# Mutating a minibinder against a putative pre-16S rRNA nuclease

The target was a putative pre-16S rRNA nuclease.

Target sequence: MGQILAIDYGKARCGIAATDDMQIIASGLDTVETRFLMEFLKKYFTENKVDDVVVGLPTDLKGNVSAVETDILKFIEEFQKEFSCIPVHRLDERFTSKMASFFISQSGKSKKKRQEKGLIDKVSATIILQNFLEQRIR

Starting binder: GPGESDWSPPERALIYQLLLANFRKYFRVRRRAVASGDFAKVRRLERLLERLVRKHAELYQDPPLVARAVRVAAAE

In silico complex, binder last:
């Protein structure tokens, strides 16, 4: 059994979370510049067994999808060409828990130091992964 | 270091609930392994706990908060 990864895809940076190899707990893994995301994933997959990847669907409460979704779809197309054996799943962020939604809405109010270290991005990816795990029965 | 986190009270509360959900799931899985007598899995889960506590303490920069979540989840 391998890990599950979650990606909170942004125009400039991506937050990444991973499970353990028993797929029990979601943990923040890294923050990477979006232009290097594929390079990061290629390296990570050579060193770690990954069974599934989850990519957030950036939908607001009214059902509007963020403009970044165009970039996400291009990334997923490239991903599927490069890593055809790893399924890609979407998690609709409109229906995350109230607590997860609150944290995401507060992310722009975090102190500069946390934003520079990518802590908010990693926490957001962790929330995506935690919600995905809760929807799966294992 | 411990206690150097500067999360606001609402942020700390959210982080705590995320931690608690994670470790509640962990202990449910561990209790099931014990009940089934799968002691190889129990030993694997014990090593996993140590690693995950370190990872979360580093991620959130609040080791006492992580320790509290683990302690509360274990007691359930």
């Amino acid at each position: 059994m391998g890990q599950i990864l979650a990606i909170d895809y942004g125009k400039a940076r991506c937050g990444i979370a991973a499970t353990d190899d028993m797929q029990i707990i979601a943990s923040g893994l890294d923050t990477v510049e979006t232009r290097f995301l594929m390079e990061f994933l290629k390296k990570y997959f050579t060193e770690n067994k990954v069974d599934d990847v989850v990519v957030g669907l950036p939908t607001d409460l009214k059902g509007n999808v963020s403009a970044v979704e165009t970039d996400i779809l291009k990334f997923i197309e490239e991903f599927q060409k490069e890593f055809s054996c790893i399924p890609v799943h979407r998690l609709d962020e409109r229906f995350t828990s109230k607590m997860a939604s609150f944290f995401i809405s507060q992310s722009g109010k975090s102190k500069k130091k946390r934003q520079e270290k990518g802590l908010i991005d990693k926490v957001s990816a962790t929330i995506i992964l935690q919600n995905f795990l809760e929807q799966r029965i294992r | 270091g411990p206690g150097e986190s500067d999360w606001s009270p609402p942020e700390r509360a959210l982080i705590y609930q995320l931690l608690l959900a994670n470790f509640r799931k962990y202990f449910r899985v561990r209790r099931r392994a014990v009940a089934s007598g799968d002691f190889a899995k129990v030993r694997r889960l014990e090593r996993l706990l140590e690693r995950l506590v370190r990872k979360h303490a580093e991620l959130y920069q609040d080791p006492p908060l992580v320790a509290r979540a683990v302690r509360v989840a274990a007691a359930e």

All structures and binding outcomes here were computed by a model, and none was measured.

## Round 1

The binder received Lys25Phe in helix 1 and Leu48Glu in helix 2, replacing residues that rested on the target's Ile24 and Asp20, respectively. The pair underperformed the starting design in silico. Phe25 reached target Leu133, Glu134 and Ile137, but Glu48 only grazed Met22, and binder Leu18 lost its backbone hydrogen bond to Gln130. These losses may have outweighed the added packing.

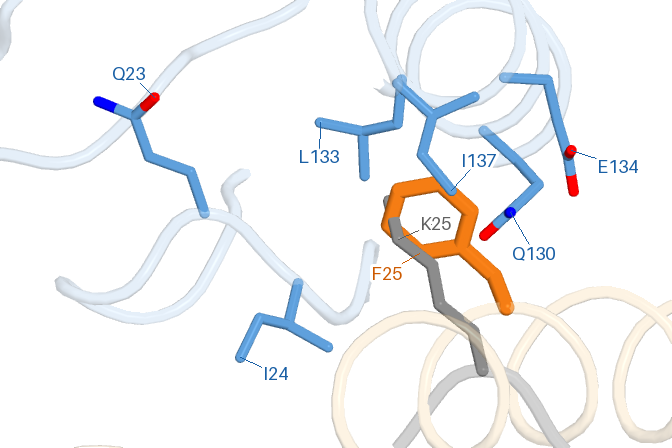
Lys25Phe, with the old side chain gray, the new one orange, and target residues including Ile24, Leu133 and Glu134 blue. Throughout, dashed lines are the polar contacts of just the one model drawn; only those that persist from model to model count as bonds in the text.

## Round 2

Gln17Tyr replaced a residue without a stable partner, and His56Tyr one that touched target Ser27 and hydrogen-bonded to the Ala26 backbone. Predicted binding was far worse. Tyr56 kept the histidine's contacts and Tyr17 found target Met99, while binder Phe23 and Lys41 disengaged. The contacts hardly explained so large a drop.

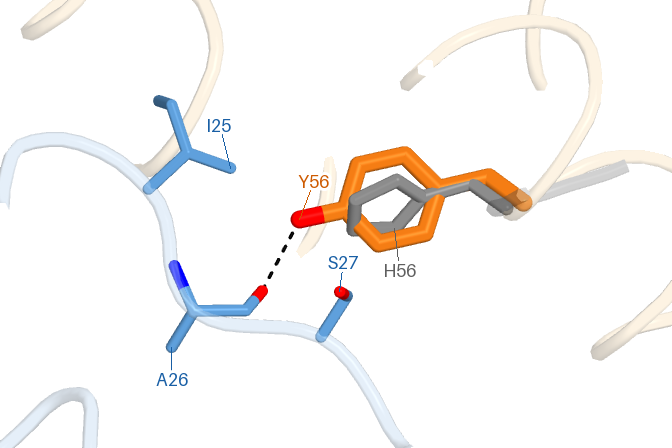
His56Tyr beside target Ile25, Ala26 and Ser27.

## Round 3

Asn22Val and Val29Trp both fell in helix 1. Asn22 had lain against target Ile25 and hydrogen-bonded to the Ala26 backbone, while Val29 touched Ile24. The variant scored below the start. Trp29 stayed on Ile24, but Val22 lost the hydrogen bond, and binder Phe23 and Tyr26 left Ile25. Removing the polar amide was a plausible cause.

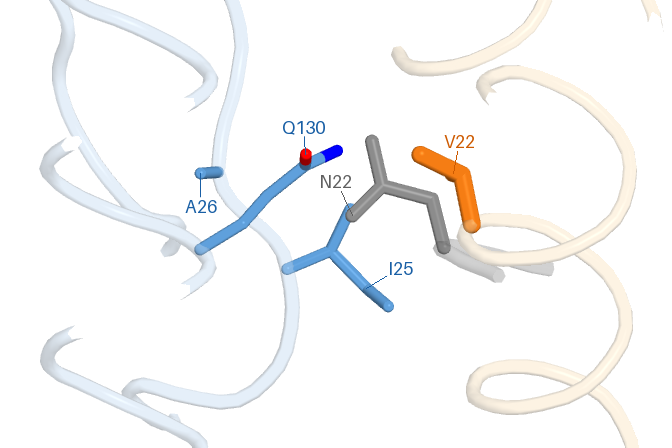
Asn22Val near target Ile25, Ala26 and Gln130.

## Round 4

Asn22Val returned with Leu45Phe, at a helix 2 leucine touching target Met22. Together they were predicted to impair binding greatly. Phe45 added target Ile24, but Val22 again made little contact, and the binder's N-terminal loop loosened from target Arg114. Suspicion fell on the shared valine, although it was never tested alone.

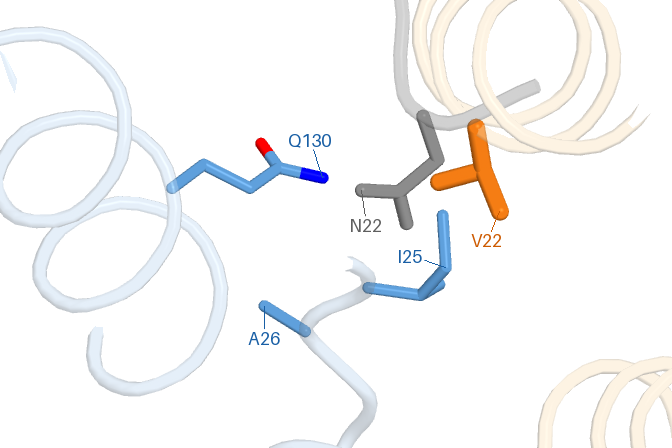
Asn22Val with target Ile25, Ala26 and Gln130.

## Round 5

Phe23Leu and Leu48Thr altered side chains lying on target Ile25 and Asp20. The result scored level with the start. Leu23 lost contact, while Thr48 touched target Asp20 and Met22. Either Phe23 contributed little or the changes offset each other.

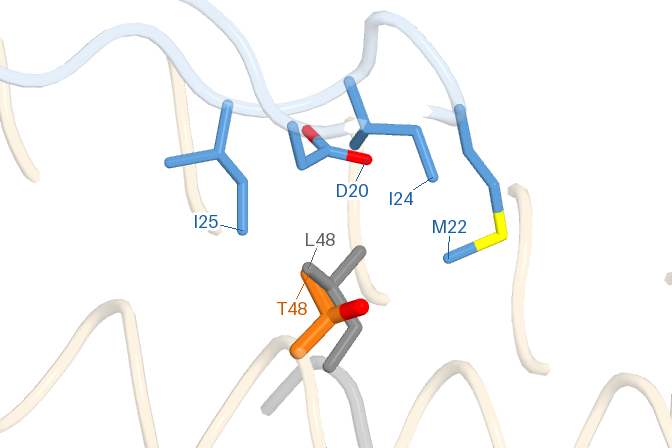
Leu48Thr beside target Asp20 and Met22.

## Round 6

Leu18Val, Asn22Lys and Lys25Arg changed helix 1 where it met target Ile127 and Gln130, Ile25 and Ala26, and Ile24, respectively. This design scored far below the start. Val18 shifted to target Met99, Lys22 kept the Ala26 bond, and Arg25 formed a salt bridge with Glu134. A long lysine may have fitted poorly in the asparagine's place.

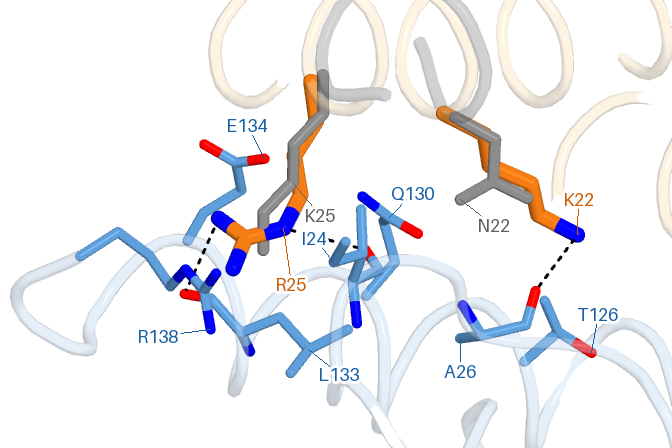
Lys25Arg and Asn22Lys among target Ile24, Ala26, Gln130 and Glu134.

## Round 7

Leu18Val was paired with Leu48Glu. Leu18 had contacted target Ile127 and Gln130, and Leu48 had touched Asp20. The pair outperformed the start in silico and became the best design so far. Val18 retained the leucine's contacts, whereas Glu48 had no lasting partner. Binder Asn22 gained a hydrogen bond to target Gln130, and binder Arg28 a salt bridge to Glu134. Perhaps the smaller valine let helix 1 settle better, provided position 22 also fitted.

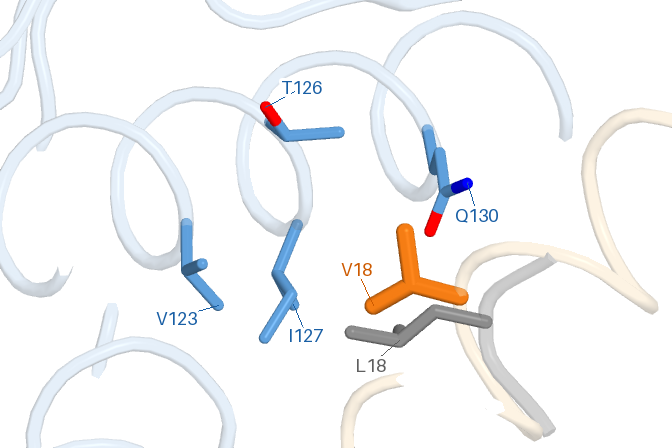
Leu18Val facing target Val123, Ile127 and Gln130.

## Round 8

Next came Glu11Gln, Lys25Tyr and Leu45Trp. Glu11 had touched target Ser107 and paired with Arg114, while Lys25 and Leu45 lay on Ile24 and Met22. The combination was predicted to bind worse than the best design so far. Gln11 traded its salt bridge for packing, and both aromatics spread further over the target, but binder Val29 lost Ile24. The rings may have crowded that target residue.

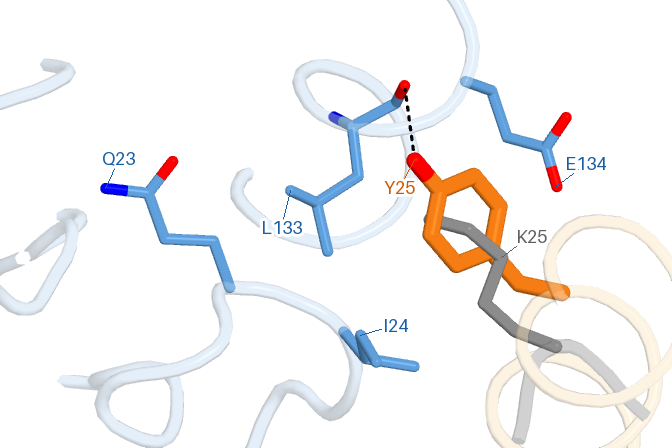
Lys25Tyr near target Ile24, Leu133 and Glu134.

## Round 9

Asn22Lys and Lys25Arg, at the contacts with target Ile24 to Ala26 and Gln130, joined Leu59Glu, whose leucine only brushed target Gly28 and Leu119. The trio underperformed badly in silico. Glu59 bonded to the Gly28 backbone, but binder positions 18 and 22 lost their hydrogen bonds to Gln130. Lys22 again looked a likely, though unisolated, cause.

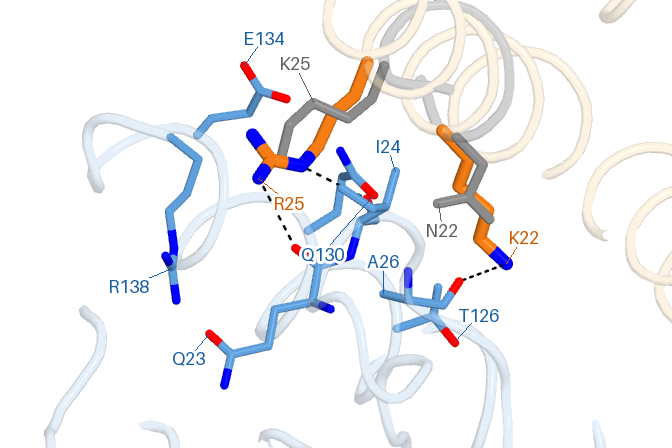
Lys25Arg and Asn22Lys with target Gln23, Ile24, Ala26 and Gln130.

## Round 10

Glu11Leu replaced the partner of target Ser107 and Arg114, and Arg32Gln a residue skimming target Arg138. The mutations were predicted to improve binding, and both were kept. Leu11 settled against target Glu116 and Ile120, binder Trp7 and Ser8 also engaged Glu116, and Gln32 stayed clear. A hydrophobic side chain at 11 probably helped seat the neighbouring loop.

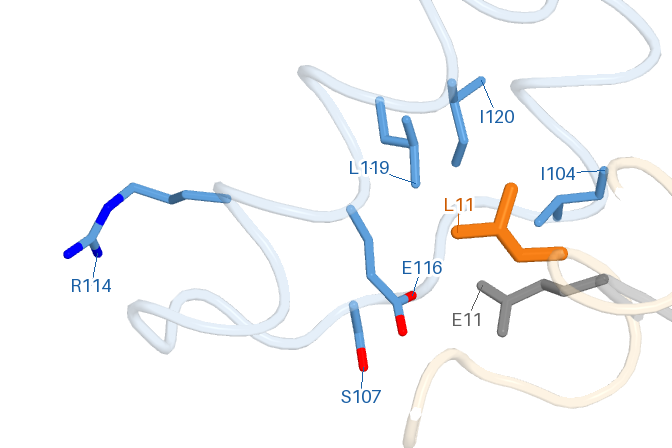
Glu11Leu among target Arg114, Glu116 and Ile120.

## Round 11

Leu11Arg changed that contact with target Glu116 and Ile120, and Tyr26Leu a ring now only loosely touching Ile24 and Ile25. The variant scored below the best design so far. Leu26 met Ile25, while Arg11 formed a salt bridge with Glu116 but left Ile120, and binder Ser8 lost its backbone bond. Charge pairing apparently did not replace the leucine's packing.

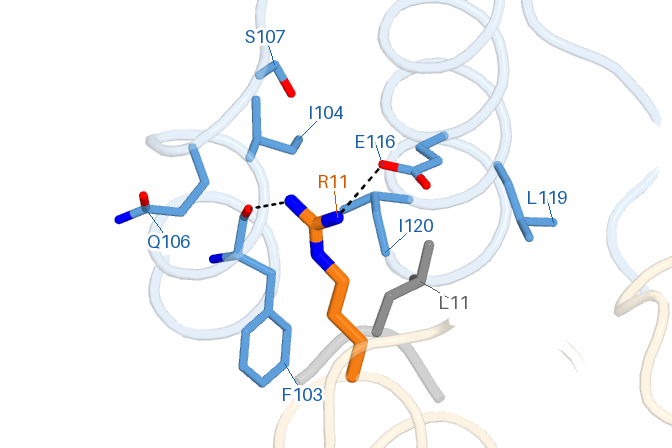
Leu11Arg near target Phe103, Glu116 and Ile120.

## Round 12

Ser8Asp, Glu48Leu and Leu52Gln followed. In the loop, Ser8 had hydrogen-bonded to target Glu116; in helix 2, Glu48 now touched target Met22 and Leu52 touched Ile25. This design was predicted to bind better and was carried forward. Asp8 formed a salt bridge with target Lys113, despite sitting near the like-charged Glu116. Leu48 regained Asp20, and binder Phe23 and Tyr26 joined Gln52 on Ile25. Either the charge pair or the restored packing could have driven the gain.

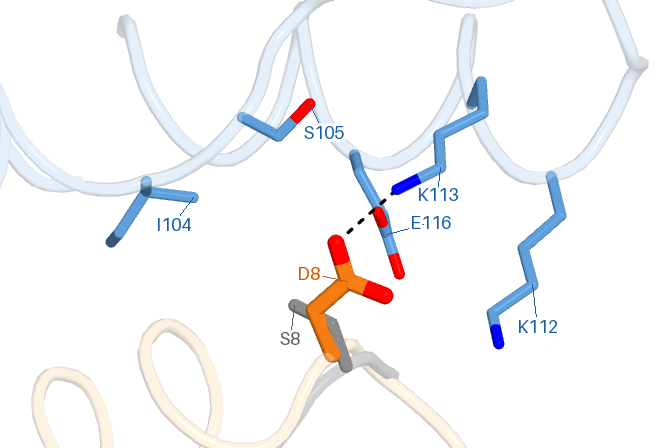
Ser8Asp beside target Lys112, Lys113 and Glu116.

## Round 13

Asp6Asn, Tyr26Trp and Val34Ile came together. Asp6 had bonded through its backbone to target Lys112, Tyr26 lay on Ile25, and Val34 had no partner. Predicted binding was essentially unchanged. Asn6 kept the bond, as expected of a main-chain interaction, Trp26 added target Ile24 without evident benefit, and Ile34 remained off the interface.

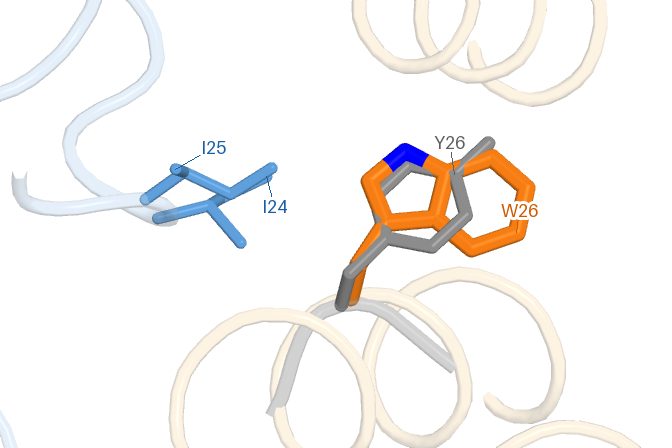
Tyr26Trp against target Ile24 and Ile25.

## Round 14

Asn22Asp altered the residue bonded to target Ala26 and Gln130, and Lys25Arg the one on Ile24. They scored about even with the best design so far. Asp22 preserved those bonds, suggesting that a short polar group sufficed. Arg25 added target Leu133 and a salt bridge to Glu134, for no net gain.

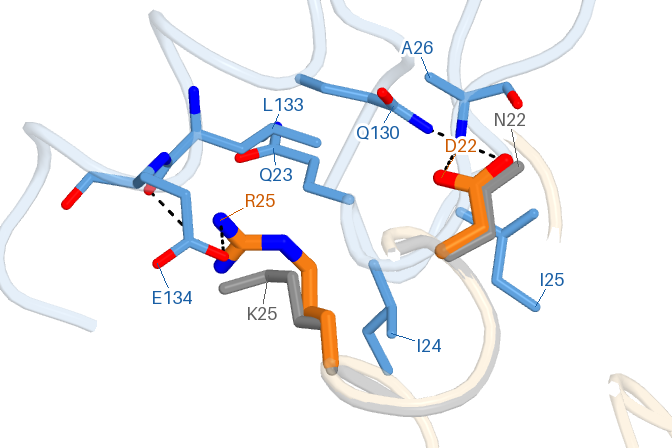
Asn22Asp and Lys25Arg with target Ile24, Ala26, Gln130 and Glu134.

## Round 15

Trp7Phe and Val18Asp replaced a loop residue lying across target Gln115, Glu116 and Leu119 and a helix residue on Ile127. The pair underperformed in silico. Phe7 lost its hold, and Asp18 kept only the backbone bond to target Gln130. Lost nonpolar packing at either site could have been responsible.

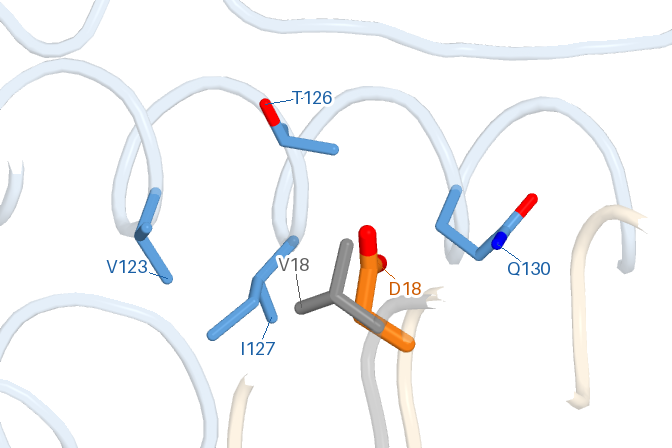
Val18Asp facing target Val123, Ile127 and Gln130.

## Round 16

Asp6Asn, Asp8Ser and Lys25Arg changed the partners of target Lys112, of Lys113 and Glu116, and of Ile24. Predicted binding held steady. Ser8 gave up the Lys113 salt bridge but also the repulsion from Glu116, while Arg25 paired with target Glu134. These effects may have balanced.

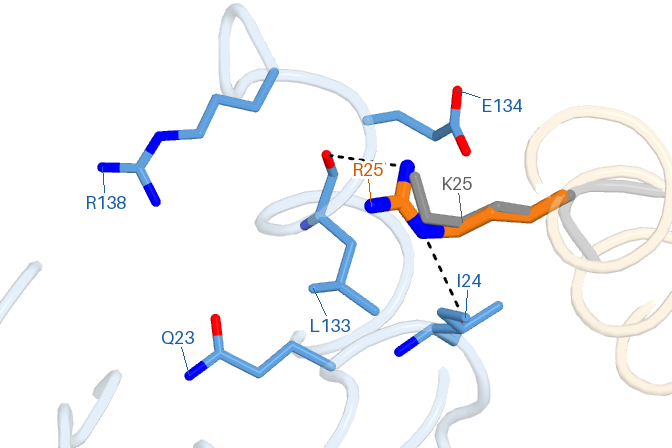
Lys25Arg near target Ile24, Leu133 and Glu134.

## Round 17

Asp8Tyr replaced the aspartate paired with target Lys113, and Asn22Ser the asparagine bonded to Ala26 and Gln130. The variant neither gained nor lost appreciably in silico. Tyr8 reached target Phe103 and Gln106 and kept the backbone bond to Glu116. Ser22 held only Gln130, again suggesting tolerance for small polar residues.

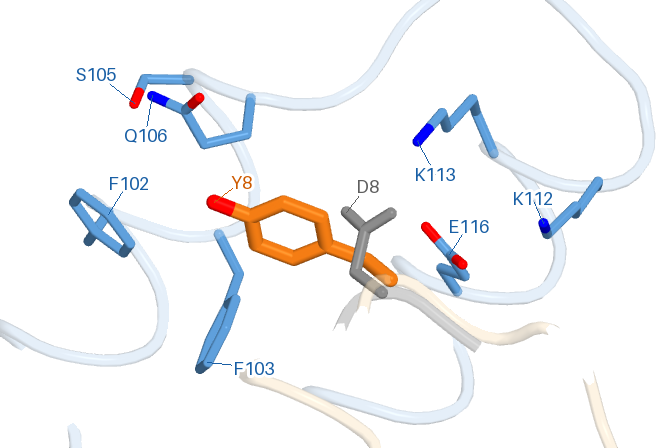
Asp8Tyr among target Phe103, Gln106, Lys113 and Glu116.

## Round 18

Lys25Thr shortened a side chain on target Ile24, and Gln32Phe changed one with no regular contact. They scored on a par with the best design so far. Thr25 scarcely reached Ile24 and Phe32 found no partner, so neither position seemed to contribute much.

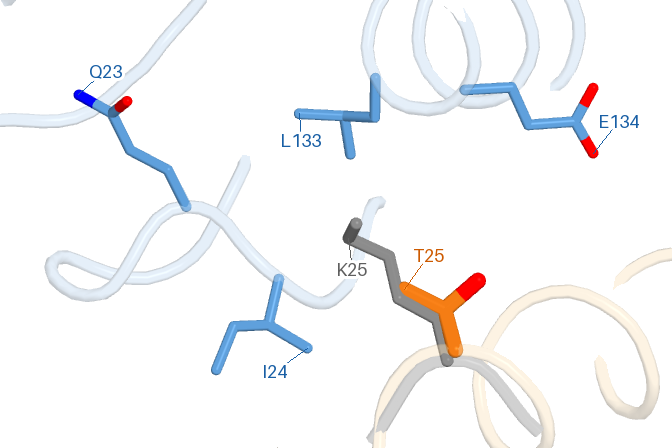
Lys25Thr beside target Ile24, Leu133 and Glu134.

## What the predictions favored

The round 12 design was the best overall and was predicted to bind far better than the start. It carried Ser8Asp, Glu11Leu, Leu18Val, Arg32Gln and Leu52Gln, with Leu48 restored.

Final binder: GPGESDWDPPLRALIYQVLLANFRKYFRVRRQAVASGDFAKVRRLERLLERQVRKHAELYQDPPLVARAVRVAAAE

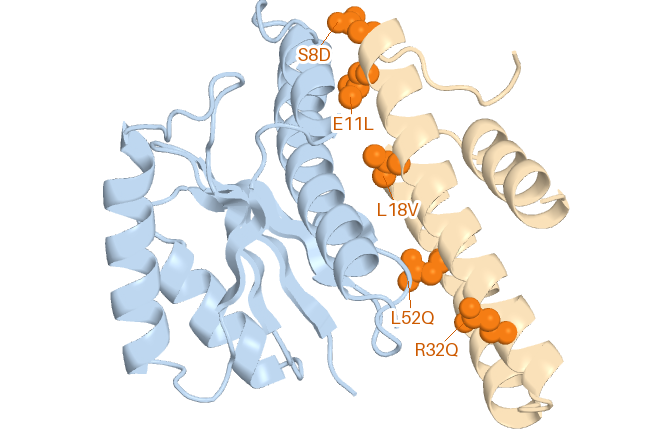
The final complex, with the target pale blue, the binder pale orange, and side chains that differ from the start as orange spheres.

Because mutations always came in groups, the preferences of single positions were inferred. The predictions favored aliphatic residues at binder positions 11, 14 and 18, along target Ile120, Val123 and Ile127. They also favored a small polar residue at 22, within hydrogen-bonding reach of target Gln130. In the binder's loop, tryptophan at 7 covered target Gln115, Glu116 and Leu119, while position 8 accepted varied side chains and kept its backbone bond to Glu116. The target loop from Asp20 to Ile25 was enclosed by largely nonpolar binder residues, including Tyr26, Val29, Leu45 and Leu48.

The predictions disfavored designs with valine or lysine at 22, arginine at 11, aromatics at 25 or 45, Phe7 with Asp18, or Tyr17 with Tyr56. Extra contacts from position 25 brought no predicted gain.